# A nanobody against a Terasakiella transcriptional regulator

The target was a transcriptional regulator from Terasakiella, or possibly one domain of it.

Target sequence: MAQIERMRPPSHPGEALKAMVIDPRNIQVSELADAIEMSRKTVSQILNGKARMTPTTASKIARALNISPTPWVNMQTALDVYEAEQELRQWKPGKVWPEENTTA

Starting nanobody: QVQLQESGGGLVQAGGSLRLSCAASGSISSDDFMGWYRQAPGKQREFVAISYQQYTYYAGSVKGRFTISRDNAKNTVYLQMNSLEPEDTAVYYCNVITSSGNYWGQGTQVTVSA

This is the structural model for those sequences.
């Protein structure tokens, strides 16, 4: 009966990465794009939250910035799940298996 | 499989300070995001602050007044809120993103009276 409000994750991982790491290091989007051999348009769209940060792209950026890619992939996954849950808000499965009871 | 417990909320007069704490049950590494969101009545939940390793980032509305910090040994993230204003009134939620999932606390109420 209690309704759990769906939590919104932090900003898009590209926006977060730009704000937390790229901009404070004074790295230009064009420099990053050149370093990872991607077009400026593609990199800009990711860093402005307009395109997904795929694991491959996250890994390229992380290597260039000498940071771990895994947290950024995790953030994108959290955003993906959030968006999926919004899409499925009024959907219900045809069957729900009960949770396996592990307590007496 | 992380459970989060916020504490430190309450009623405070404008200009006052509060310190929120969020303790995580389970291991939190320096590669995990820990942060804070808030939701005022009738508004969508909004970002407040986030911590990742030595990096921090703040919403513009709280920058300079709020400070996020974390103690990885205690699996705890803190939000020091100074110079509080009535518009800071909200339920504050702790958020942790790990390789195993995206976790939220149940929230702690902060009320700032004029």
């Amino acid at each position: 009966m209690a309704q759990i409000e769906r939590m919104r994750p932090p900003s898009h991982p590209g926006e977060a990465l730009k704000a937390m790491v790229i901009d404070p290091r004074n790295i230009q989007v064009s420099e990053l794009a050149d370093a990872i051999e991607m077009s400026r348009k593609t990199v800009s769209q990711i860093l402005n939250g307009k395109a997904r940060m795929t694991p491959t792209t996250a890994s390229k950026i992380a290597r260039a910035l000498n940071i771990s890619p895994t947290p950024w992939v995790n953030m994108q996954t959290a955003l993906d799940v959030y968006e999926a849950e919004q899409e499925l808000r009024q959907w219900k499965p045809g069957k729900v298996w009960p949770e396996e009871n592990t307590t007496a | 499989q992380v459970q989060l417990q916020e504490s430190g909320g309450g009623l405070v007069q404008a200009g006052g300070s509060l310190r929120l704490s969020c303790a995580a049950s389970g291991s939190i590494s320096s590669d995990d995001f820990m942060g804070w969101y808030r939701q005022a009545p009738g508004k969508q939940r909004e970002f407040v602050a986030i911590s990742y390793q030595q990096y921090t980032y703040y919403a513009g509305s709280v920058k300079g007044r709020f400070t996020i910090s974390r103690d990885n040994a205690k699996n705890t993230v803190y939000l020091q809120m100074n110079s509080l204003e009535p518009e800071d009134t909200a339920v504050y939620y702790c958020n942790v993103i790990t390789s195993s999932g995206n976790y939220w606390g149940q929230g702690t109420q902060v009320t700032v009276s004029a």

Every structure and outcome described here was computed, and none was measured in an experiment.

## The aromatic residues of CDR1 and CDR2

The first trial made Y52F in the nanobody's CDR2 (numbering runs sequentially along each chain). The tyrosine lay against P71 and W72, in a helix of the target. With Y52F in place, predicted binding was weaker than for the starting design, which remained the incumbent. The variant had no reliable pose, and since the tyrosine had shown no hydrogen bond, the contacts did not explain the cost of removing its hydroxyl.

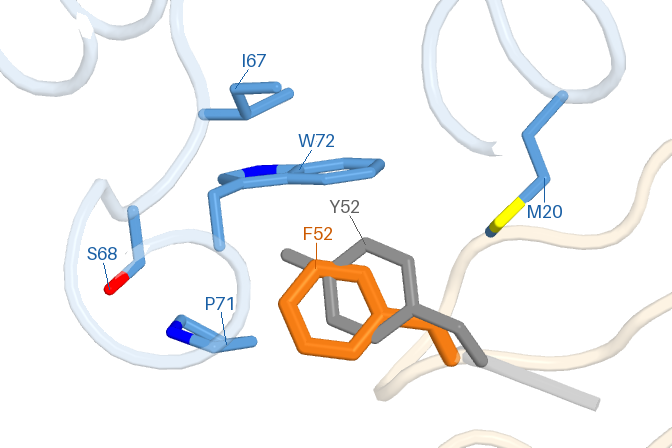
Y52F near target M20, I67, P71 and W72, with the old side chain in gray, the new one in orange and target residues in blue. Only one of the repeated predictions is pictured each time, with dashes for its possible hydrogen bonds; some don't hold up in repeat predictions, and the text doesn't count them.

Trial 2 made the same substitution further along CDR2, Y57F, where the ring rested on the target's helical A19 and M20. The variant came out lower in predicted affinity, and the model could not place it with confidence. The hydroxyl may have suited a partly exposed position, although no polar partner was evident.

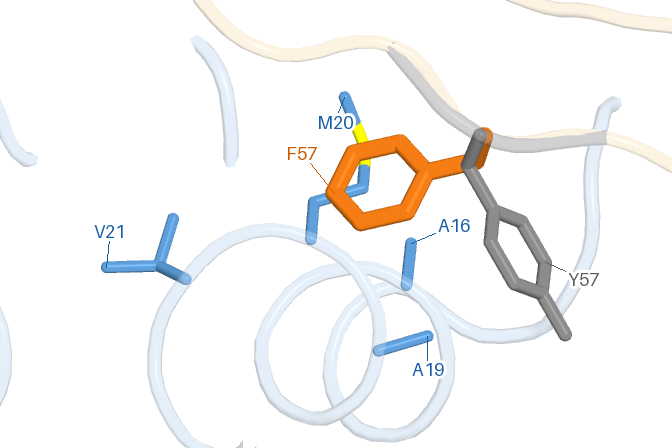
Y57F laid onto the earlier pose, beside target A16, A19, M20 and V21.

Trial 3 was F33N in CDR1. This phenylalanine bridged two helical stretches of the target, touching M20 on one and P71, W72 and M75 on the other. Predicted binding strength shrank, and no convincing pose emerged. A small polar amide was probably a poor substitute for a ring amid so much nonpolar surface.

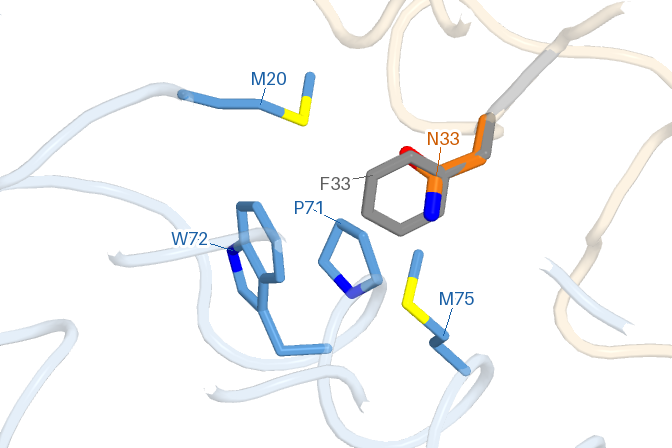
F33N laid onto the earlier pose, among target M20, P71, W72 and M75.

## The margins of the three loops

Trial 4 combined S29T in CDR1 with S51G/Q54R in CDR2. None of the three original residues had a steady contact with the target. Together the mutations raised predicted affinity, and this variant became the incumbent.

T29 still made no lasting contact, G51 just grazed target M20, and R54 came close to target R25, a pairing of like charges that would ordinarily be unfavorable. The nanobody's framework Q39 also lost its hydrogen bond to target E5. These contacts did not account for the gain. Glycine might have let CDR2 settle differently, but no single mutation could be given the credit.

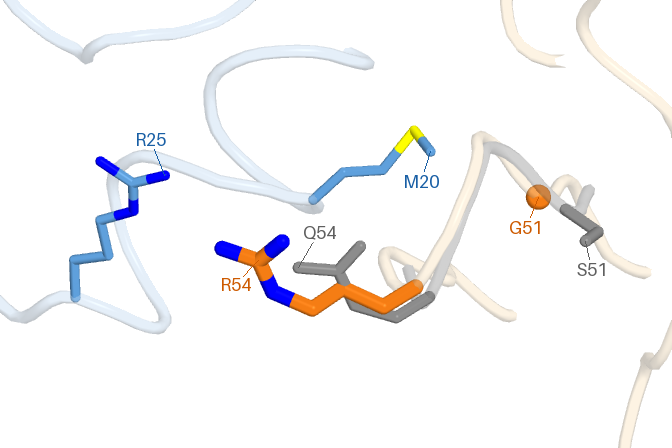
Q54R and S51G, with target M20 and R25.

Trial 5 placed T98Y in CDR3, at a threonine that only brushed target N74. The prediction was a large regression from the incumbent, with no dependable pose. Perhaps there was no room for a tyrosine, or the loop relied on the β-branched threonine for its shape.

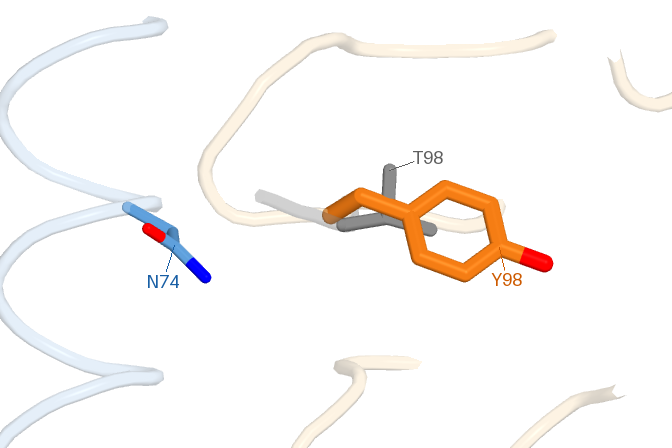
T98Y laid onto the earlier pose, next to target N74.

## The contacts around target M20 and P71

Trial 6 was Y55F in CDR2. The tyrosine leaned on target M20 and V21 and formed a hydrogen bond with target R25. Carrying Y55F, the modelled complex appeared far less stable than the incumbent, and its arrangement was uncertain. Phenylalanine could not make that hydrogen bond, which may have been needed to steady CDR2 in this particular design.

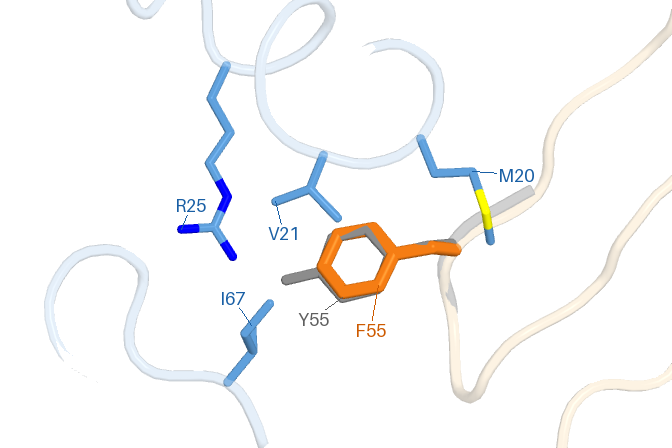
Y55F laid onto the earlier pose, with target M20, V21, R25 and I67.

Trial 7 introduced D31N in CDR1, where the aspartate sat against target P71. With the amide in place, predicted binding was weaker than for the incumbent. The nanobody adopted a different pose, in which N31 hydrogen-bonded to the backbone of target N66. Asparagine is close to aspartate in size but is neutral and can donate hydrogen bonds, so the change in polar character may have favored the shift. A new hydrogen bond was no guarantee of a better interface.

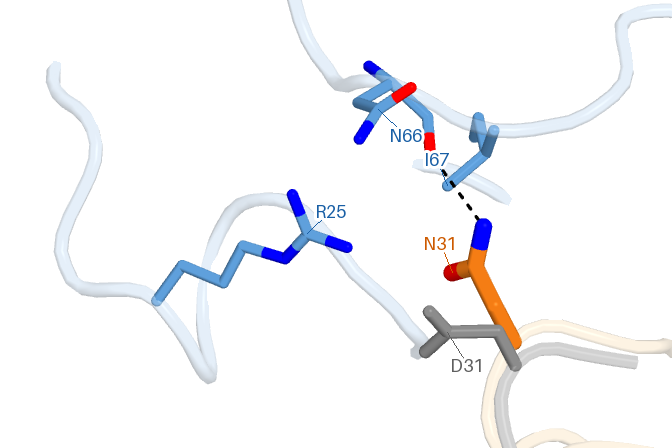
D31N, with the old binder laid onto the new pose, near target R25, N66 and I67.

Trial 8 made D31W/Y55F/Y57P, replacing the aspartate on target P71 and the two tyrosines that covered target A19 to V21. The variant was predicted to be much lower in affinity and could not be placed reliably. Y55F alone had already been very costly in this background, so little could be concluded about the bulky tryptophan or the backbone-restricting proline.

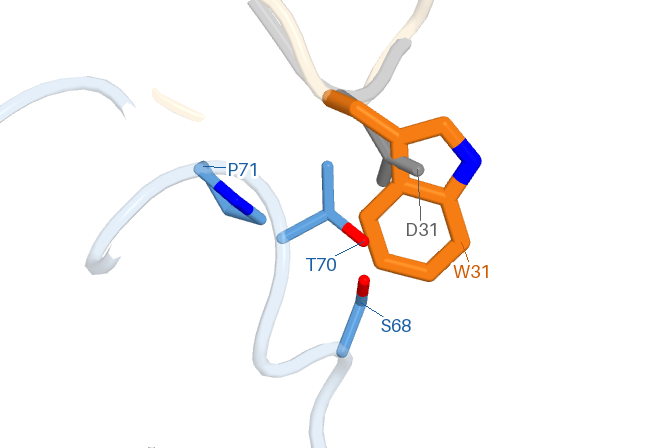
D31W from the triple variant, laid onto the earlier pose beside target S68, T70 and P71.

Trial 9 was Y57L, at the CDR2 tyrosine lying on target A19 and M20. The computed strength of binding fell, and no trustworthy pose was found. Leucine, like phenylalanine before it, offered only a nonpolar side chain. Taken together, the two results suggested that hydrophobicity alone was not enough here.

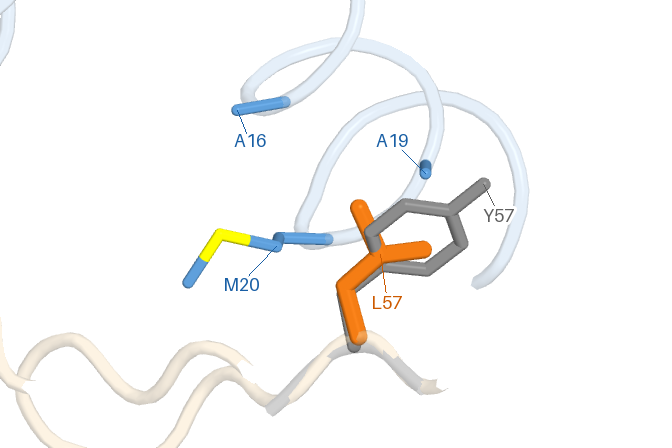
Y57L laid onto the earlier pose, with target A16, A19 and M20.

Trial 10 made Y52N, at the CDR2 ring that met target P71 and W72. It lowered predicted affinity sharply and left the pose unresolved. A likely reason was that proline and tryptophan present largely nonpolar faces, against which an amide would give up its water and get little in return.

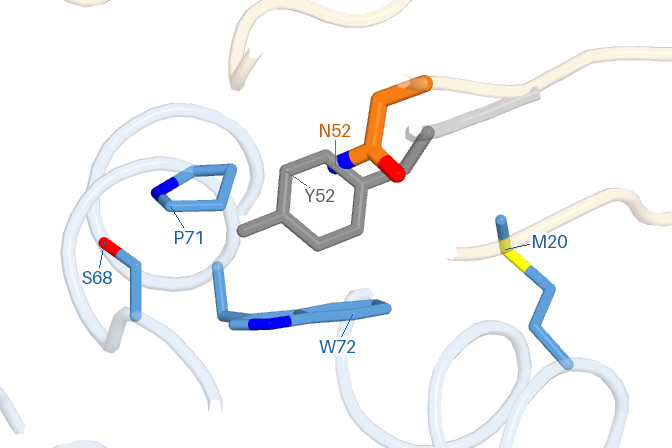
Y52N laid onto the earlier pose, near target M20, S68, P71 and W72.

Trial 11 joined G51S/Q53R in CDR2 to I97N in CDR3. G51 had only skimmed target M20, Q53 had no regular partner, and I97 was nestled against target N74 and M75. The model gave a large step back from the incumbent, without a credible pose. Putting a polar group against the target's methionine was one plausible cause, but the restored serine or the added charge could also have been responsible.

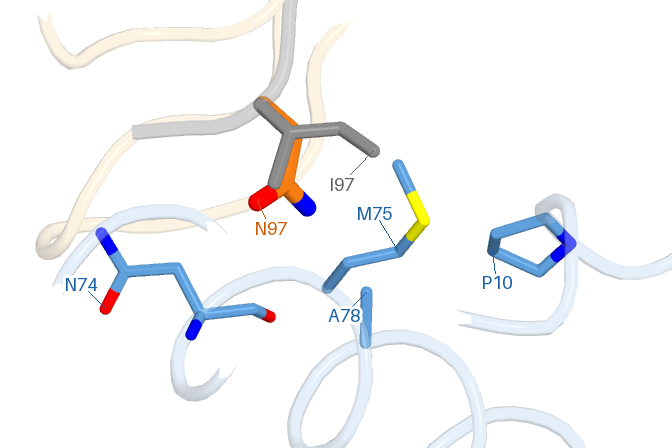
I97N from the triple variant, laid onto the earlier pose with target P10, N74, M75 and A78.

Trial 12 was Y52V, again replacing the tyrosine on target P71 and W72. Carrying valine, the modelled complex appeared far more stable, and the variant became the incumbent, with S29T/S51G/Q54R retained.

V52 kept both contacts despite its smaller size. Elsewhere, the nanobody's D31 gained a contact with target T70, while its N102 lost one with target A78. The site seemed to prefer a compact nonpolar group, which might have let the loops sit closer to the helix. That reading also fitted the earlier substitutions, since phenylalanine kept the bulk and asparagine was small but polar.

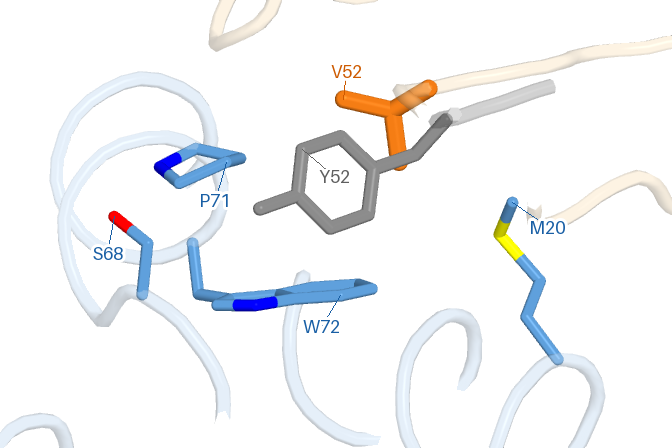
Y52V, with target M20, S68, P71 and W72.

Trial 13 made D31L in CDR1, where the aspartate now touched both T70 and P71 of the target. With leucine there, predicted binding was much weaker than for the incumbent, and the model settled on no firm pose. As asparagine had also done worse, the carboxylate itself may have mattered, perhaps for solvation or loop shape. No salt bridge was seen that would explain the preference.

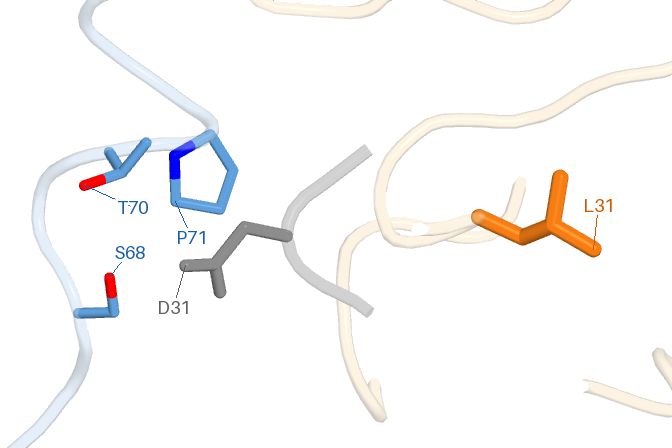
D31L laid onto the earlier pose, beside target S68, T70 and P71.

Trial 14 made Y55F in the design containing V52. Here Y55 still lay on target M20 and V21 but showed no hydrogen bond to target R25. The mutation was predicted to enhance affinity, and it was carried forward in the new incumbent.

F55 held on to M20 and V21 and also reached target I67. The nanobody's R54 gained a hydrogen bond to the backbone of target N66, and in CDR3, S99 met target T77 and N102 met target P10. This was the very mutation that had cost so much in trial 6. Probably the hydroxyl had become dispensable once it lacked a partner, and the plain ring then fitted better among three nonpolar side chains.

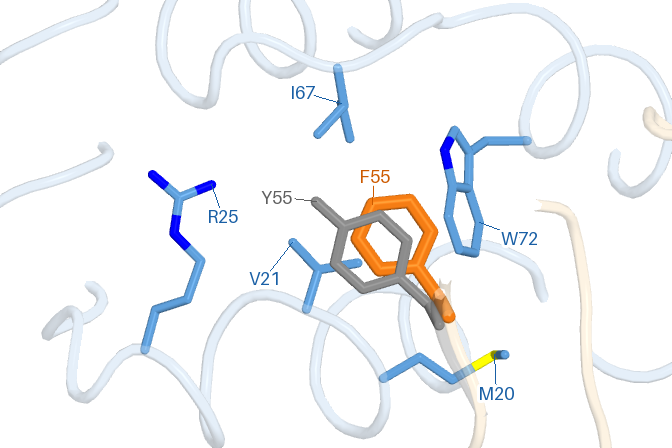
Y55F, with target M20, V21, R25, I67 and W72.

## The rim and center of the interface

Trial 15 changed all three loops with D31M/T56R/G101L. D31 rested on target T70 and P71, while T56 and G101 made only glancing contact with target M20 and A78, respectively. Predicted binding strength dropped steeply, and the pose was indeterminate. The result matched the other losses of D31, although the new arginine or the removal of a flexible glycine may have contributed.

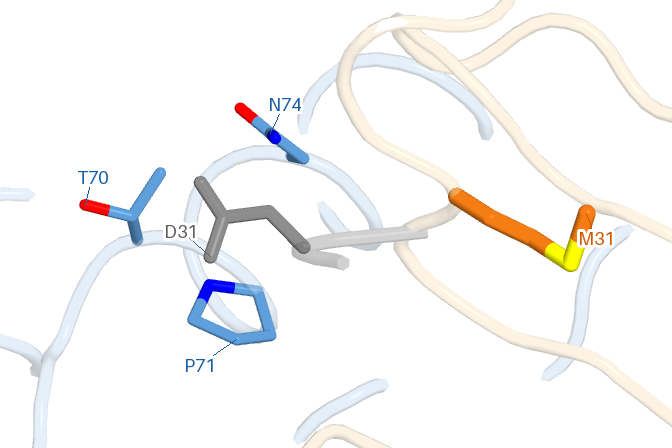
D31M from the triple variant, laid onto the earlier pose with target T70, P71 and N74.

Trial 16 was T56Y, at the CDR2 threonine on the fringe of target M20. It left predicted affinity about the same, and the incumbent was kept. Y56 touched M20 just as lightly, suggesting that most of the added bulk pointed away from the target.

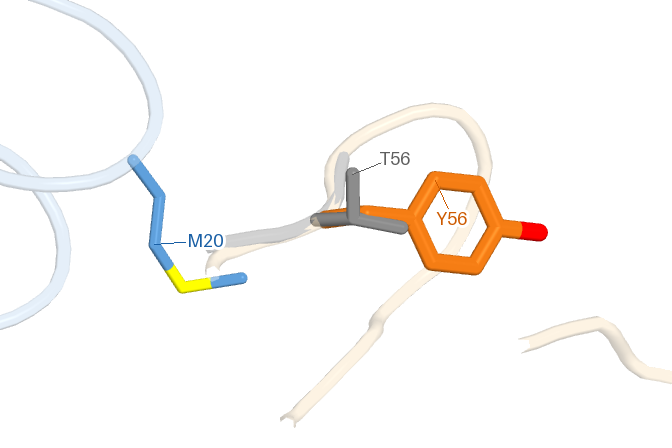
T56Y beside target M20.

Trial 17 made F33Y in CDR1, at the ring surrounded by target M20, P71, W72 and M75. The prediction was a severe regression from the incumbent, with no secure pose. In such a nonpolar site, the added hydroxyl probably lacked either space or a hydrogen-bonding partner. Both polar replacements at this position had therefore fared worse than phenylalanine.

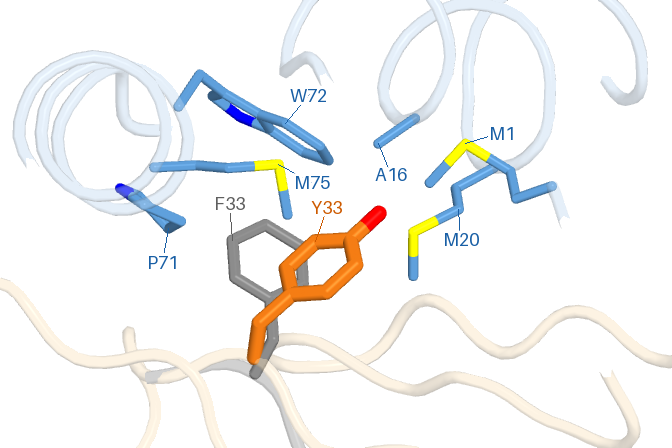
F33Y laid onto the earlier pose, among target A16, M20, P71, W72 and M75.

## The whole interface

The best design came from trial 14 and carried S29T/S51G/Y52V/Q54R/Y55F. It was predicted to bind far better than the starting nanobody, and its interface was modelled with confidence.

Final sequence: QVQLQESGGGLVQAGGSLRLSCAASGSITSDDFMGWYRQAPGKQREFVAIGVQRFTYYAGSVKGRFTISRDNAKNTVYLQMNSLEPEDTAVYYCNVITSSGNYWGQGTQVTVSA

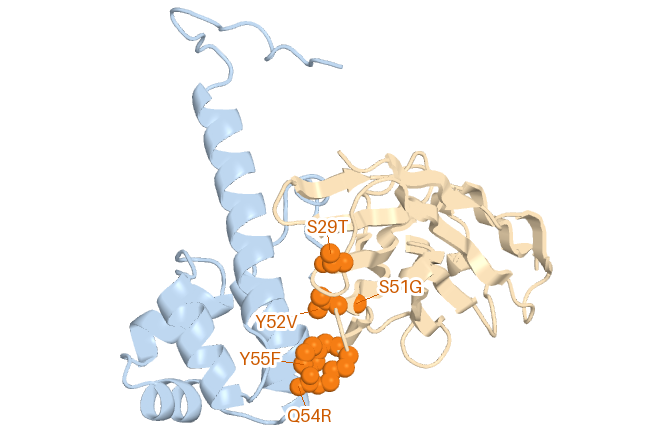
The final complex, with the target in pale blue, the nanobody in pale orange and the side chains that differ from the start as orange spheres.

The predictions favored nonpolar cover for the target patch formed by M20, V21, I67, P71, W72 and M75. On the nanobody, that meant phenylalanine at 33, a compact valine at 52 and, alongside that valine, phenylalanine at 55. I50 and I97 added cover over target M20 and M75, though neither was tested alone. Around this center, the predictions favored aspartate at 31 and tyrosine at 57. R54 supplied a hydrogen bond to the target backbone, and position 56 tolerated a large ring without benefit.

The changes to avoid, on these predictions, were polar groups at 33, an aromatic ring or asparagine at 52, purely hydrophobic replacements at 31 or 57, and tyrosine at 98. The hydroxyl at 55 seemed worth keeping only while it had target R25 as a partner, so the preferred side chain there depended on the rest of CDR2.